Side-chain replacements in a minibinder against a DUF3224 protein

The target is a DUF3224 domain-containing protein from the PVC group, possibly one domain of it.

Target sequence: MRLTIEAEVTLTGVFMEKDQIILNYEGEIGKYGHVFFNHKLTPSDSQETKGSFTGFARTVLNDGGSIQGTLSGVWKRSGPNFRIHSLDDAIGIEDQNYVEITVDIITKNGSLKLFNLYEHW

Starting binder sequence: TLEEFLRFFKALVNMVIDLLSEPDFPPSDANSEAEEELEQFALRLIQLFQAFKKVAEEEGDEDLARFFAELAQRLIDALEERRNQ

Modelled complex:
């Protein structure tokens, strides 16, 4: 198995709502170009330390093209440090990716590891 | 490495099962949405692992096929146990 893409990501917004935590990101993610994406986290416990999420991604390509993706998965946190496990489906192309993100919501710095599921055999 | 990737999936399945098994899984309306999101994610993982099992079988890698079959089955069992409560 080889890691397909490793990138740094930045939180552009953290919105704390009564029943959700919304994380907005951007980053330069290899062949996908500059990507803007979000995770709408829904806590599963009263201390809001773990749960599920859905999200969406849009890329901005240098040639003016765009790729969209749907995101879903599970998350956990220890203090301000979140770990995100995501299955991402690119709309209109046959890319399905497993993505792990670690991010510190105070510093707003994170890292992303992306594994293309069709290239890991 | 492949071993690292497989460890990630095993850890992911453990986390999903822990979430599905949580007895204080939330009682509010937001918790109903969380339960649905988690269940749909688990179903997507089952489909993914069954597809990976089939690919591994076609490549003759029976150990890898068994690994994904077991991950899929663990999630199936967890979903059925939750529905029977």
């Amino acid at each position: 198995m080889r890691l397909t893409i490793e990138a740094e990501v930045t939180l552009t917004g953290v919105f704390m709502e009564k029943d959700q935590i919304i994380l907005n990101y951007e980053g330069e993610i290899g062949k996908y170009g500059h990507v803007f994406f979000n995770h709408k986290l829904t806590p599963s416990d009263s201390q809001e330390t773990k749960g599920s999420f859905t999200g969406f991604a849009r890329t901005v390509l240098n040639d003016g093209g765009s790729i969209q993706g749907t995101l879903s998965g599970v998350w956990k946190r220890s203090g301000p440090n979140f770990r995100i496990h995501s299955l991402d489906d690119a709309i209109g192309i046959e890319d399905q990716n497993y993505v792990e993100i670690t991010v510190d919501i105070i510093t707003k710095n994170g890292s992303l590891k992306l594994f293309n599921l069709y290239e890991h055999w | 490495t492949l071993e690292e990737f497989l460890r990630f999936f095993k850890a992911l399945v453990n986390m999903v099962i822990d979430l599905l098994s949580e007895p204080d899984f939330p009682p509010s309306d937001a918790n109903s949405e969380a339960e649905e999101e988690l269940e749909q994610f688990a179903l997507r993982l089952i489909q993914l692992f069954q597809a990976f099992k089939k690919v591994a079988e076609e490549e003759g890698d029976e150990d890898l096929a068994r690994f994904f079959a077991e991950l899929a089955q663990r999630l199936i069992d967890a979903l059925e146990e939750r529905r029977n409560q």

All structures and binding outcomes here were predicted by a model, not measured.

The first mutant changed binder methionine 15 to leucine and leucine 48 to valine, and it scored above the starting design. In helix 1, Leu15 still lay against target Val74, Trp75 and Lys76 but lost His85. In helix 2, Val48 kept target Leu117 and gave up Leu87. These lost contacts do not explain the gain, though binder Asp18 and Phe25 made new ones. Both replacements were carried forward.

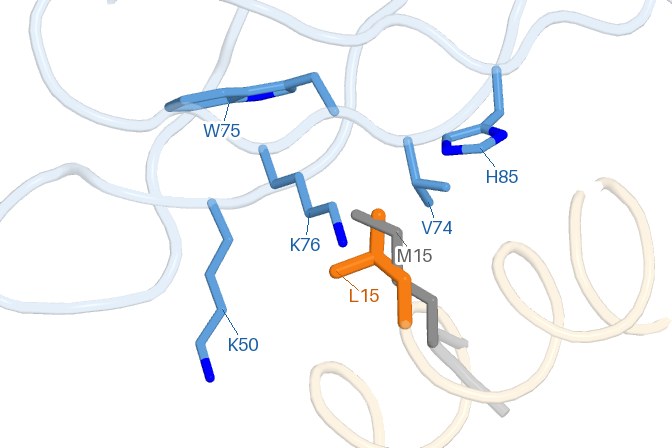
Methionine 15 to leucine near target Val74, Trp75, Lys76 and His85, with the old side chain gray, the new one orange and target residues blue. In every panel, a dashed line is a polar contact in that particular model; a bond that most other predictions lack is treated as absent in the text.

Changing leucine 15 to phenylalanine, leucine 19 to glutamine, glutamate 22 to alanine and leucine 64 to tryptophan ranked far below the best design so far. The model could not place this mutant reliably. Binder Leu15 and Leu19 had shared target Val74, Glu22 had paired with Lys50, and Leu64 had touched Trp121, so several disruptions may have contributed.

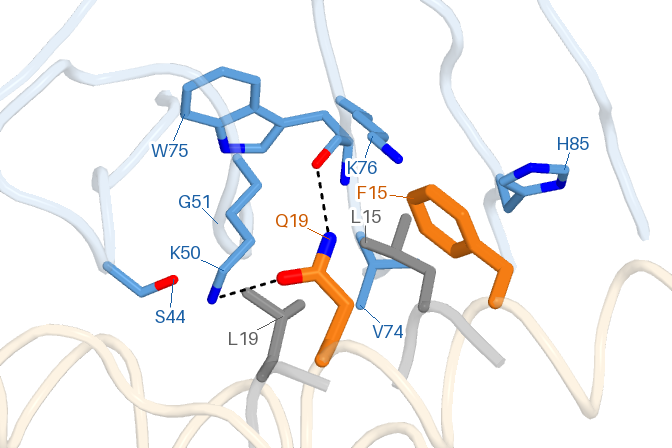
Leucine 15 to phenylalanine and leucine 19 to glutamine near target Lys50, Gly51, Val74 and Trp75.

Leucine 12 to alanine, alone, was computed to be favorable and was kept. Leucine had reached from helix 1 to target His85 and Tyr98, whereas alanine touched only His85. Binder Phe8 gained a backbone hydrogen bond with Tyr98, suggesting that a smaller side chain let the helix settle better against the target strands.

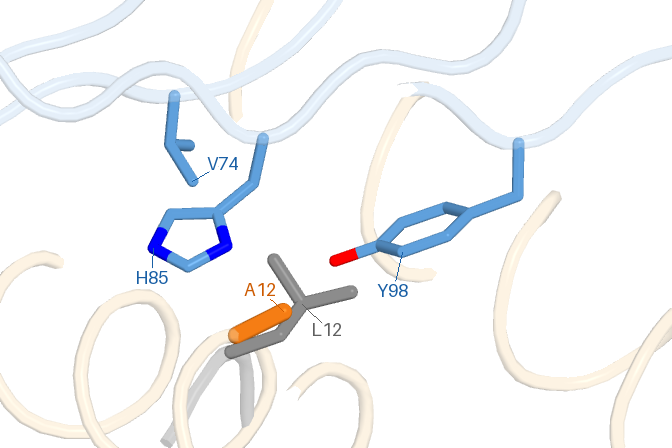
Leucine 12 to alanine near target Val74, His85 and Tyr98.

With phenylalanine 5 to arginine and phenylalanine 41 to tyrosine, the binder was far less likely to bind, by the model. Arg5 lost phenylalanine's contacts with target Tyr98 and Phe115. Tyr41 kept its neighbors and hydrogen-bonded to the backbone of target His85. The lost aromatic packing or the cost of burying a hydroxyl could be responsible.

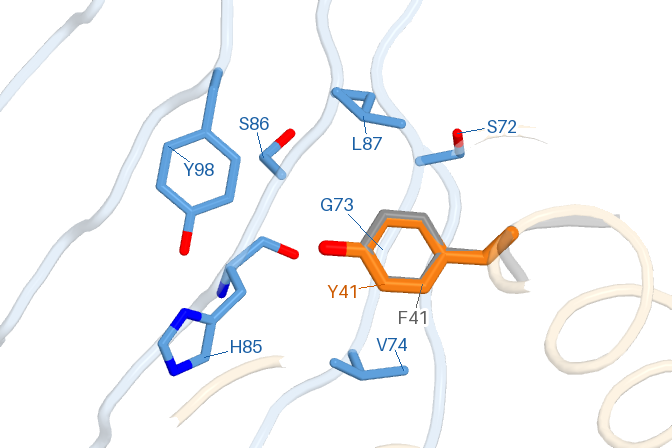
Phenylalanine 41 to tyrosine near target Ser72, Gly73, Val74, His85 and Leu87.

Arginine 44 to isoleucine scored far below the best design so far. From helix 2, arginine had formed a salt bridge with target Asp89 and a hydrogen bond with Ser72 while resting against Leu87. Isoleucine preserved only the Leu87 contact, so the charged tip of arginine appears important.

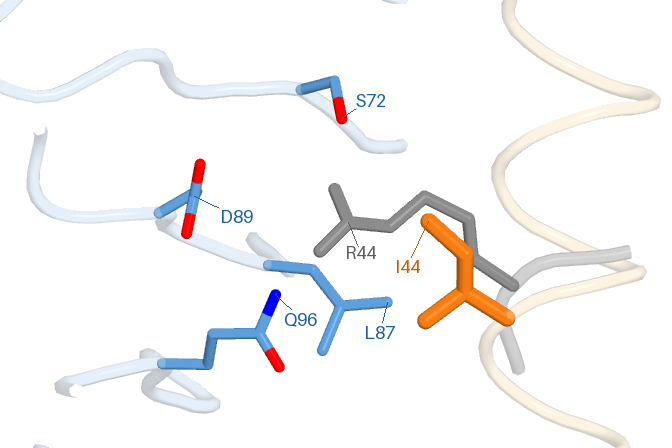
Arginine 44 to isoleucine near target Ser72, Leu87 and Asp89.

A mutant combining phenylalanine 8 to serine, phenylalanine 9 to leucine, asparagine 31 to serine and leucine 38 to threonine ranked higher and became the best design so far. Ser8 gave up the ring's contacts with target Lys113 and Phe115 but added hydrogen bonds to Tyr98 and Glu100, polar partners suited to a hydroxyl. Leu9 still met Tyr98. Binder position 31 stayed clear of the target, and position 38 only grazed it. The new bonds may have helped, but no replacement was tested alone.

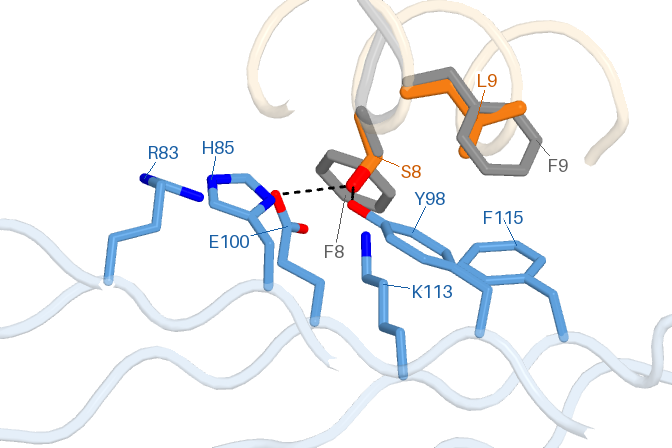
Phenylalanine 8 to serine and phenylalanine 9 to leucine near target Tyr98, Glu100, Lys113 and Phe115.

Phenylalanine 25 to proline with glutamate 37 to glutamine left the ranking about level, and neither was adopted. Binder loop position 25 had no lasting hold on the target either way. Gln37 reproduced glutamate's hydrogen bond to target Ser52 and its contact with Thr54, so the charge seems dispensable.

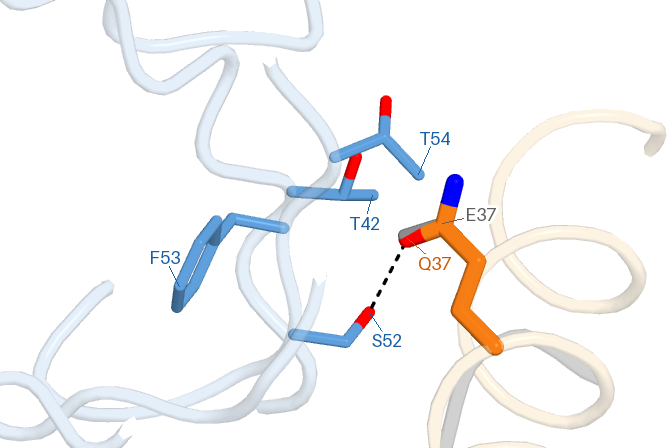
Glutamate 37 to glutamine near target Ser52 and Thr54.

Alanine 12 to threonine with phenylalanine 41 to leucine was computed to be strongly unfavorable. Thr12 hydrogen-bonded to target His85 and Tyr98, but binder Ser8 lost a hydrogen bond to Tyr98. Leu41 no longer reached target Ser72, His85 or Ser86, and probably covered this surface less well than a flat ring.

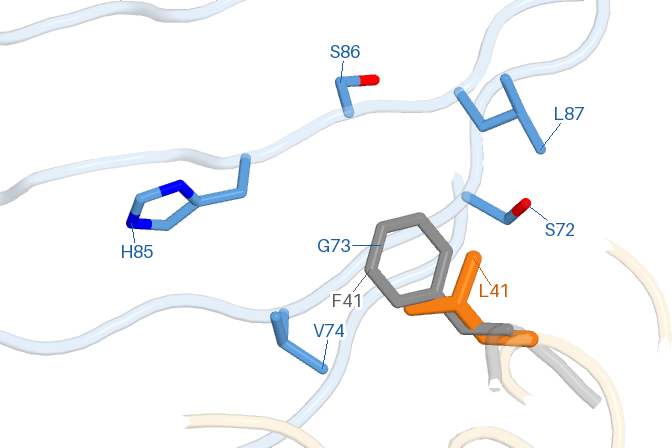
Phenylalanine 41 to leucine near target Ser72, Val74, His85, Ser86 and Leu87.

Replacing alanine 12 to leucine, leucine 19 to methionine, alanine 34 to tyrosine and glutamate 59 to glutamine ranked far lower. Leu12 regained target Tyr98, Met19 lost Lys50, and Gln59 bonded to the backbone of Trp121. Tyr34 reached target Ser44 and Gly51 but lost the backbone hydrogen bond with Ser52. Added bulk at 12 and 34 may have impeded a close fit.

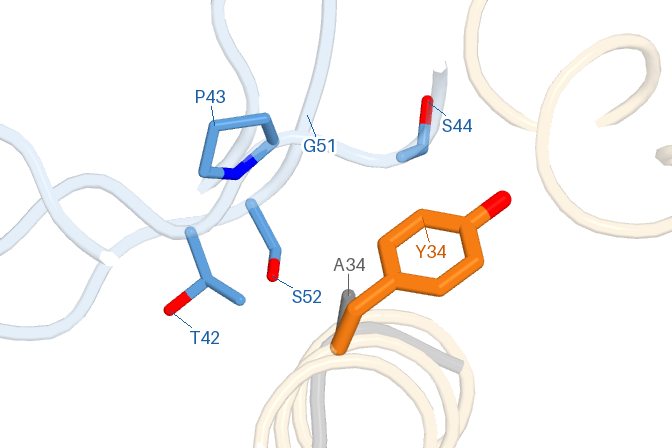
Alanine 34 to tyrosine near target Thr42, Ser44, Gly51 and Ser52.

Phenylalanine 5 to methionine with serine 8 to alanine scored below the best design so far. Met5 kept target Phe115 and reached Trp121 but left Met1, Tyr98 and Leu117. Ala8 retained the backbone bond with Tyr98 but had no hydroxyl to offer Tyr98 or Glu100. Either loss could explain the decline.

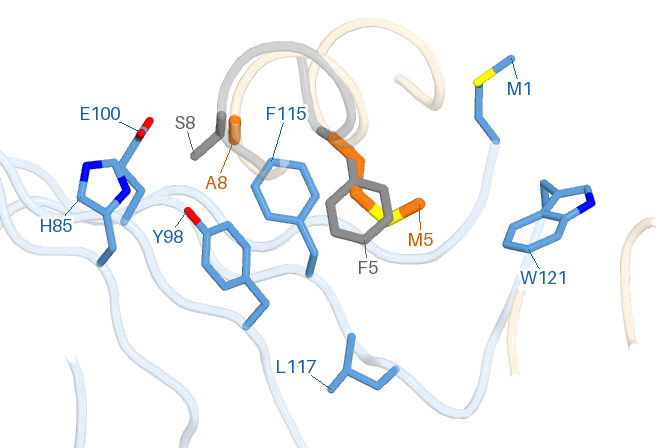
Phenylalanine 5 to methionine and serine 8 to alanine near target Tyr98, Glu100, Phe115 and Leu117.

Together, phenylalanine 5 to tyrosine, alanine 11 to glutamate, glutamate 37 to asparagine and threonine 38 to valine scored about the same, and were not retained. Tyr5 preserved aromatic contact with target Tyr98 and Phe115, though not Met1 or Leu117. Glu11 approached the like-charged target Glu100, the shorter Asn37 lost the Ser52 hydrogen bond, and Val38 stayed peripheral. These changes were apparently tolerated or offset one another.

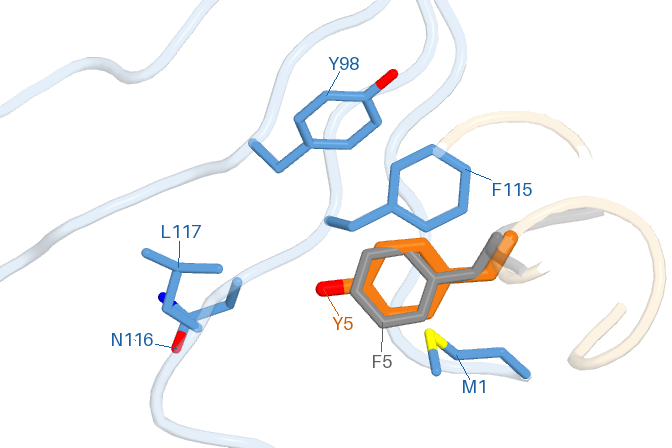
Phenylalanine 5 to tyrosine near target Met1, Tyr98, Phe115 and Leu117.

The model rated glutamate 4 to isoleucine, phenylalanine 5 to leucine, aspartate 18 to methionine and leucine 45 to glutamate as far less likely to bind. No dependable arrangement emerged. The mutant removed the binder's partners for salt bridges with target Lys113 and Lys50, took away the ring at 5, and put a charge where Leu45 had met the nonpolar target Leu87.

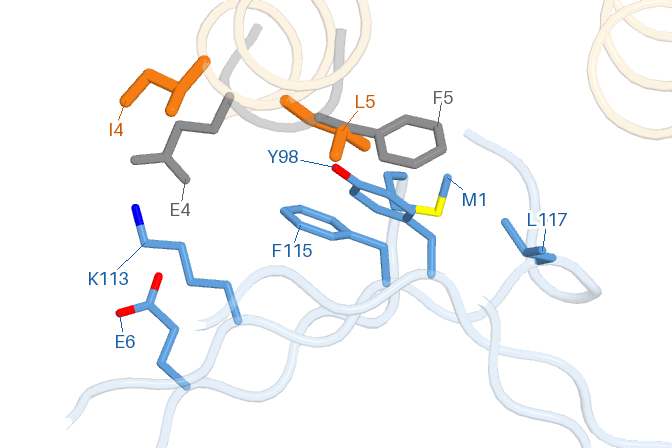
Phenylalanine 5 to leucine and glutamate 4 to isoleucine, laid onto the earlier design's pose near target Glu6, Tyr98, Lys113 and Phe115.

Leucine 15 to lysine, phenylalanine 25 to tyrosine, alanine 30 to serine and arginine 44 to phenylalanine also ranked far lower, leaving the binder's placement uncertain. Binder Ala30 had touched target Asp19, while position 25 had been free. Phenylalanine could not replace the salt bridge from Arg44 to target Asp89, and Lys15 may have been repelled by target Lys76.

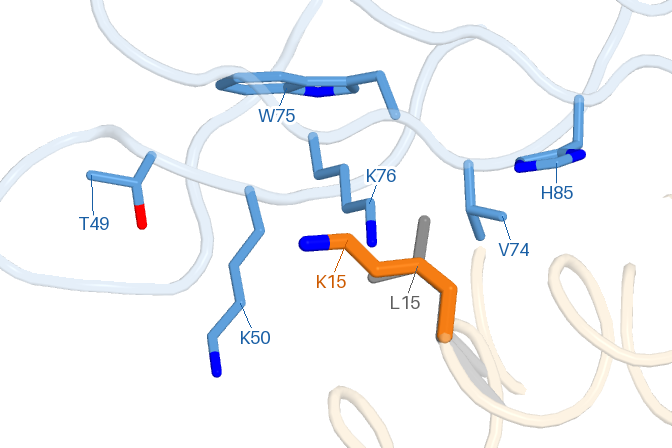
Leucine 15 to lysine, laid onto the earlier design's pose near target Lys50, Val74, Trp75 and Lys76.

Alanine 12 to leucine with leucine 45 to glutamine was computed to be unfavorable. The binder shifted, with Leu12 trading target His85 for Val74, Leu87 and Tyr98, and Gln45 hydrogen-bonding to Ser72. Binder Ser8 lost its backbone bond with Tyr98, again suggesting that leucine at 12 hinders the seating of helix 1.

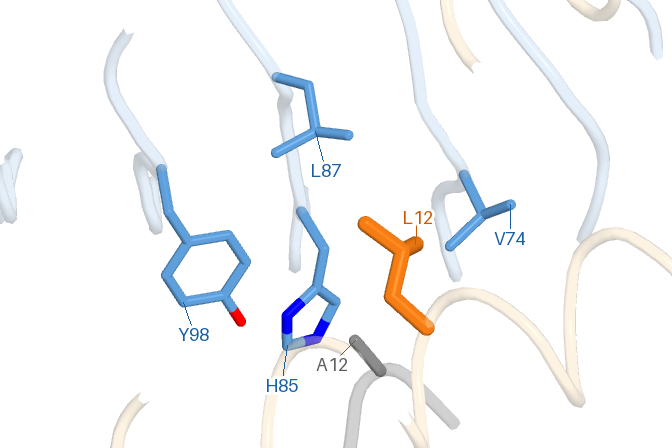
Alanine 12 to leucine near target Val74, His85, Leu87 and Tyr98.

Phenylalanine 41 to lysine, by itself, scored far below the best design so far, and the model found no convincing complex. The ring had spanned target Ser72 to Val74 and His85 to Leu87. A flexible, charged chain probably cannot fill that broad patch, which offers no acidic partner.

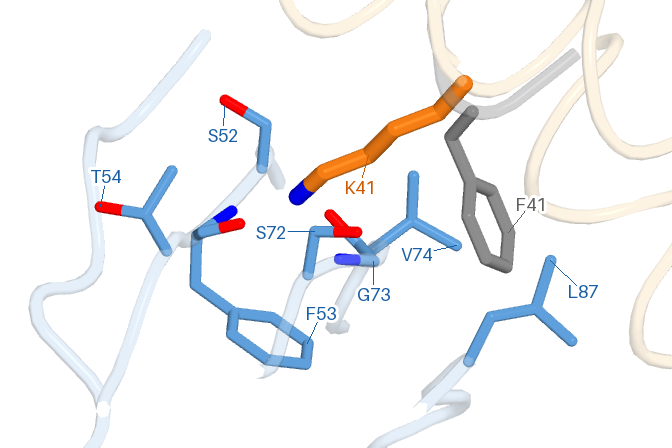
Phenylalanine 41 to lysine, laid onto the earlier design's pose near target Ser72, Gly73, Val74 and Leu87.

A mutant with alanine 12 to leucine, alanine 30 to glutamine, threonine 38 to phenylalanine and phenylalanine 41 to methionine ranked far lower. Leu12 again reached target Tyr98, Gln30 only brushed Asp19, and Phe38 leaned on Ser52. Met41 held just Ser72 and Gly73, and leaving the rest of that patch was probably costly.

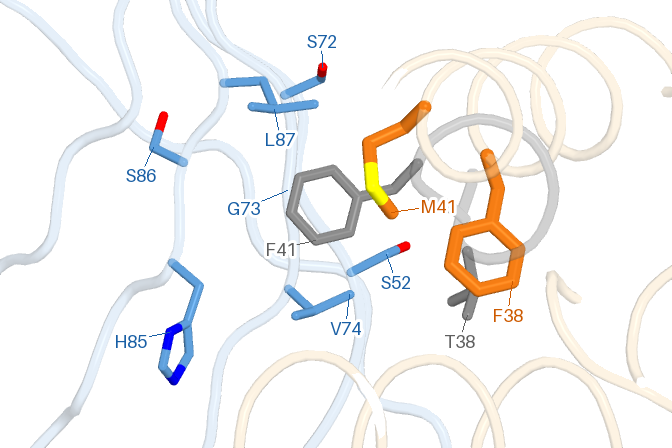
Phenylalanine 41 to methionine and threonine 38 to phenylalanine near target Ser52, Ser72, Gly73, Val74 and Leu87.

Glutamate 4 to arginine, phenylalanine 5 to tyrosine, leucine 15 to glutamate and leucine 64 to alanine proved strongly unfavorable in the prediction. Arg4 paired with target Glu6 but now faced the like-charged Lys113, and Tyr5 kept Tyr98 and Phe115. Glu15 bonded to the backbone of target Trp75 and Lys76, perhaps too little return for placing a charge against Val74. In helix 3, Ala64 lost target Trp121.

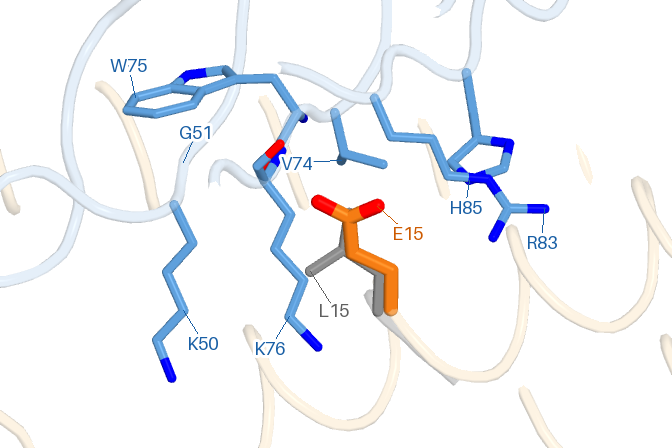
Leucine 15 to glutamate near target Val74, Trp75 and Lys76.

Leucine 45 to tryptophan scored below the best design so far. The large ring kept target Leu87 and added Tyr98, but binder Phe41 lost His85 and Ser86, and Val48 lost Leu117. The extra bulk seems to have pushed neighboring side chains off the target.

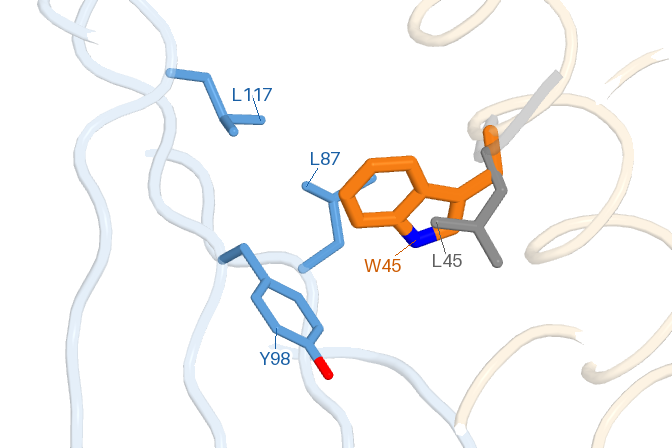
Leucine 45 to tryptophan near target Leu87, Tyr98 and Leu117.

The best design overall carried Ser8, Leu9, Ala12, Leu15, Ser31, Thr38 and Val48. It ranked far above the start, with a confidently predicted interface.

Final binder sequence: TLEEFLRSLKAAVNLVIDLLSEPDFPPSDASSEAEEETEQFALRLIQVFQAFKKVAEEEGDEDLARFFAELAQRLIDALEERRNQ

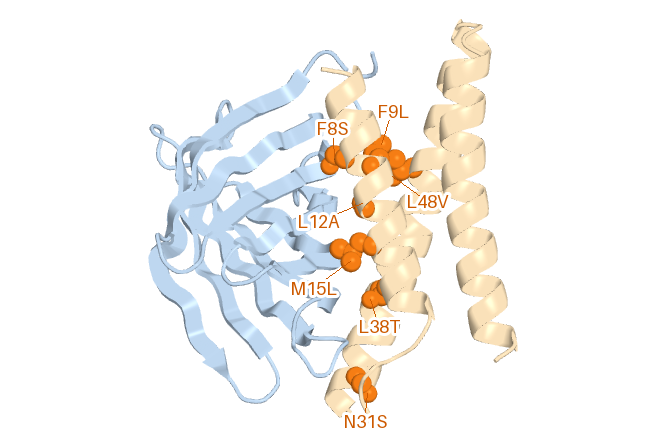
The final complex, with the target pale blue, the binder pale orange and side chains that differ from the start as orange spheres.

For this target, the predictions favor a binder with phenylalanine at 41 over target Gly73, Val74 and Leu87, and arginine at 44 beside Asp89. Single replacements also support a small alanine at binder position 12 and leucine rather than tryptophan at 45.

Less directly, they favor a ring at binder position 5 against target Tyr98 and Phe115, serine at 8 for Tyr98 and Glu100, and leucines at 15 and 19 around Val74. Nonpolar binder residues 52, 55, 64 and 68 enclose target Trp121 in the model, though none was tested alone. Binder positions 25 and 37 appear tolerant. The predictions argue against charges on the nonpolar patches, bulk at 12 or 45, and giving up Phe41 or Arg44, even when a mutant gains hydrogen bonds.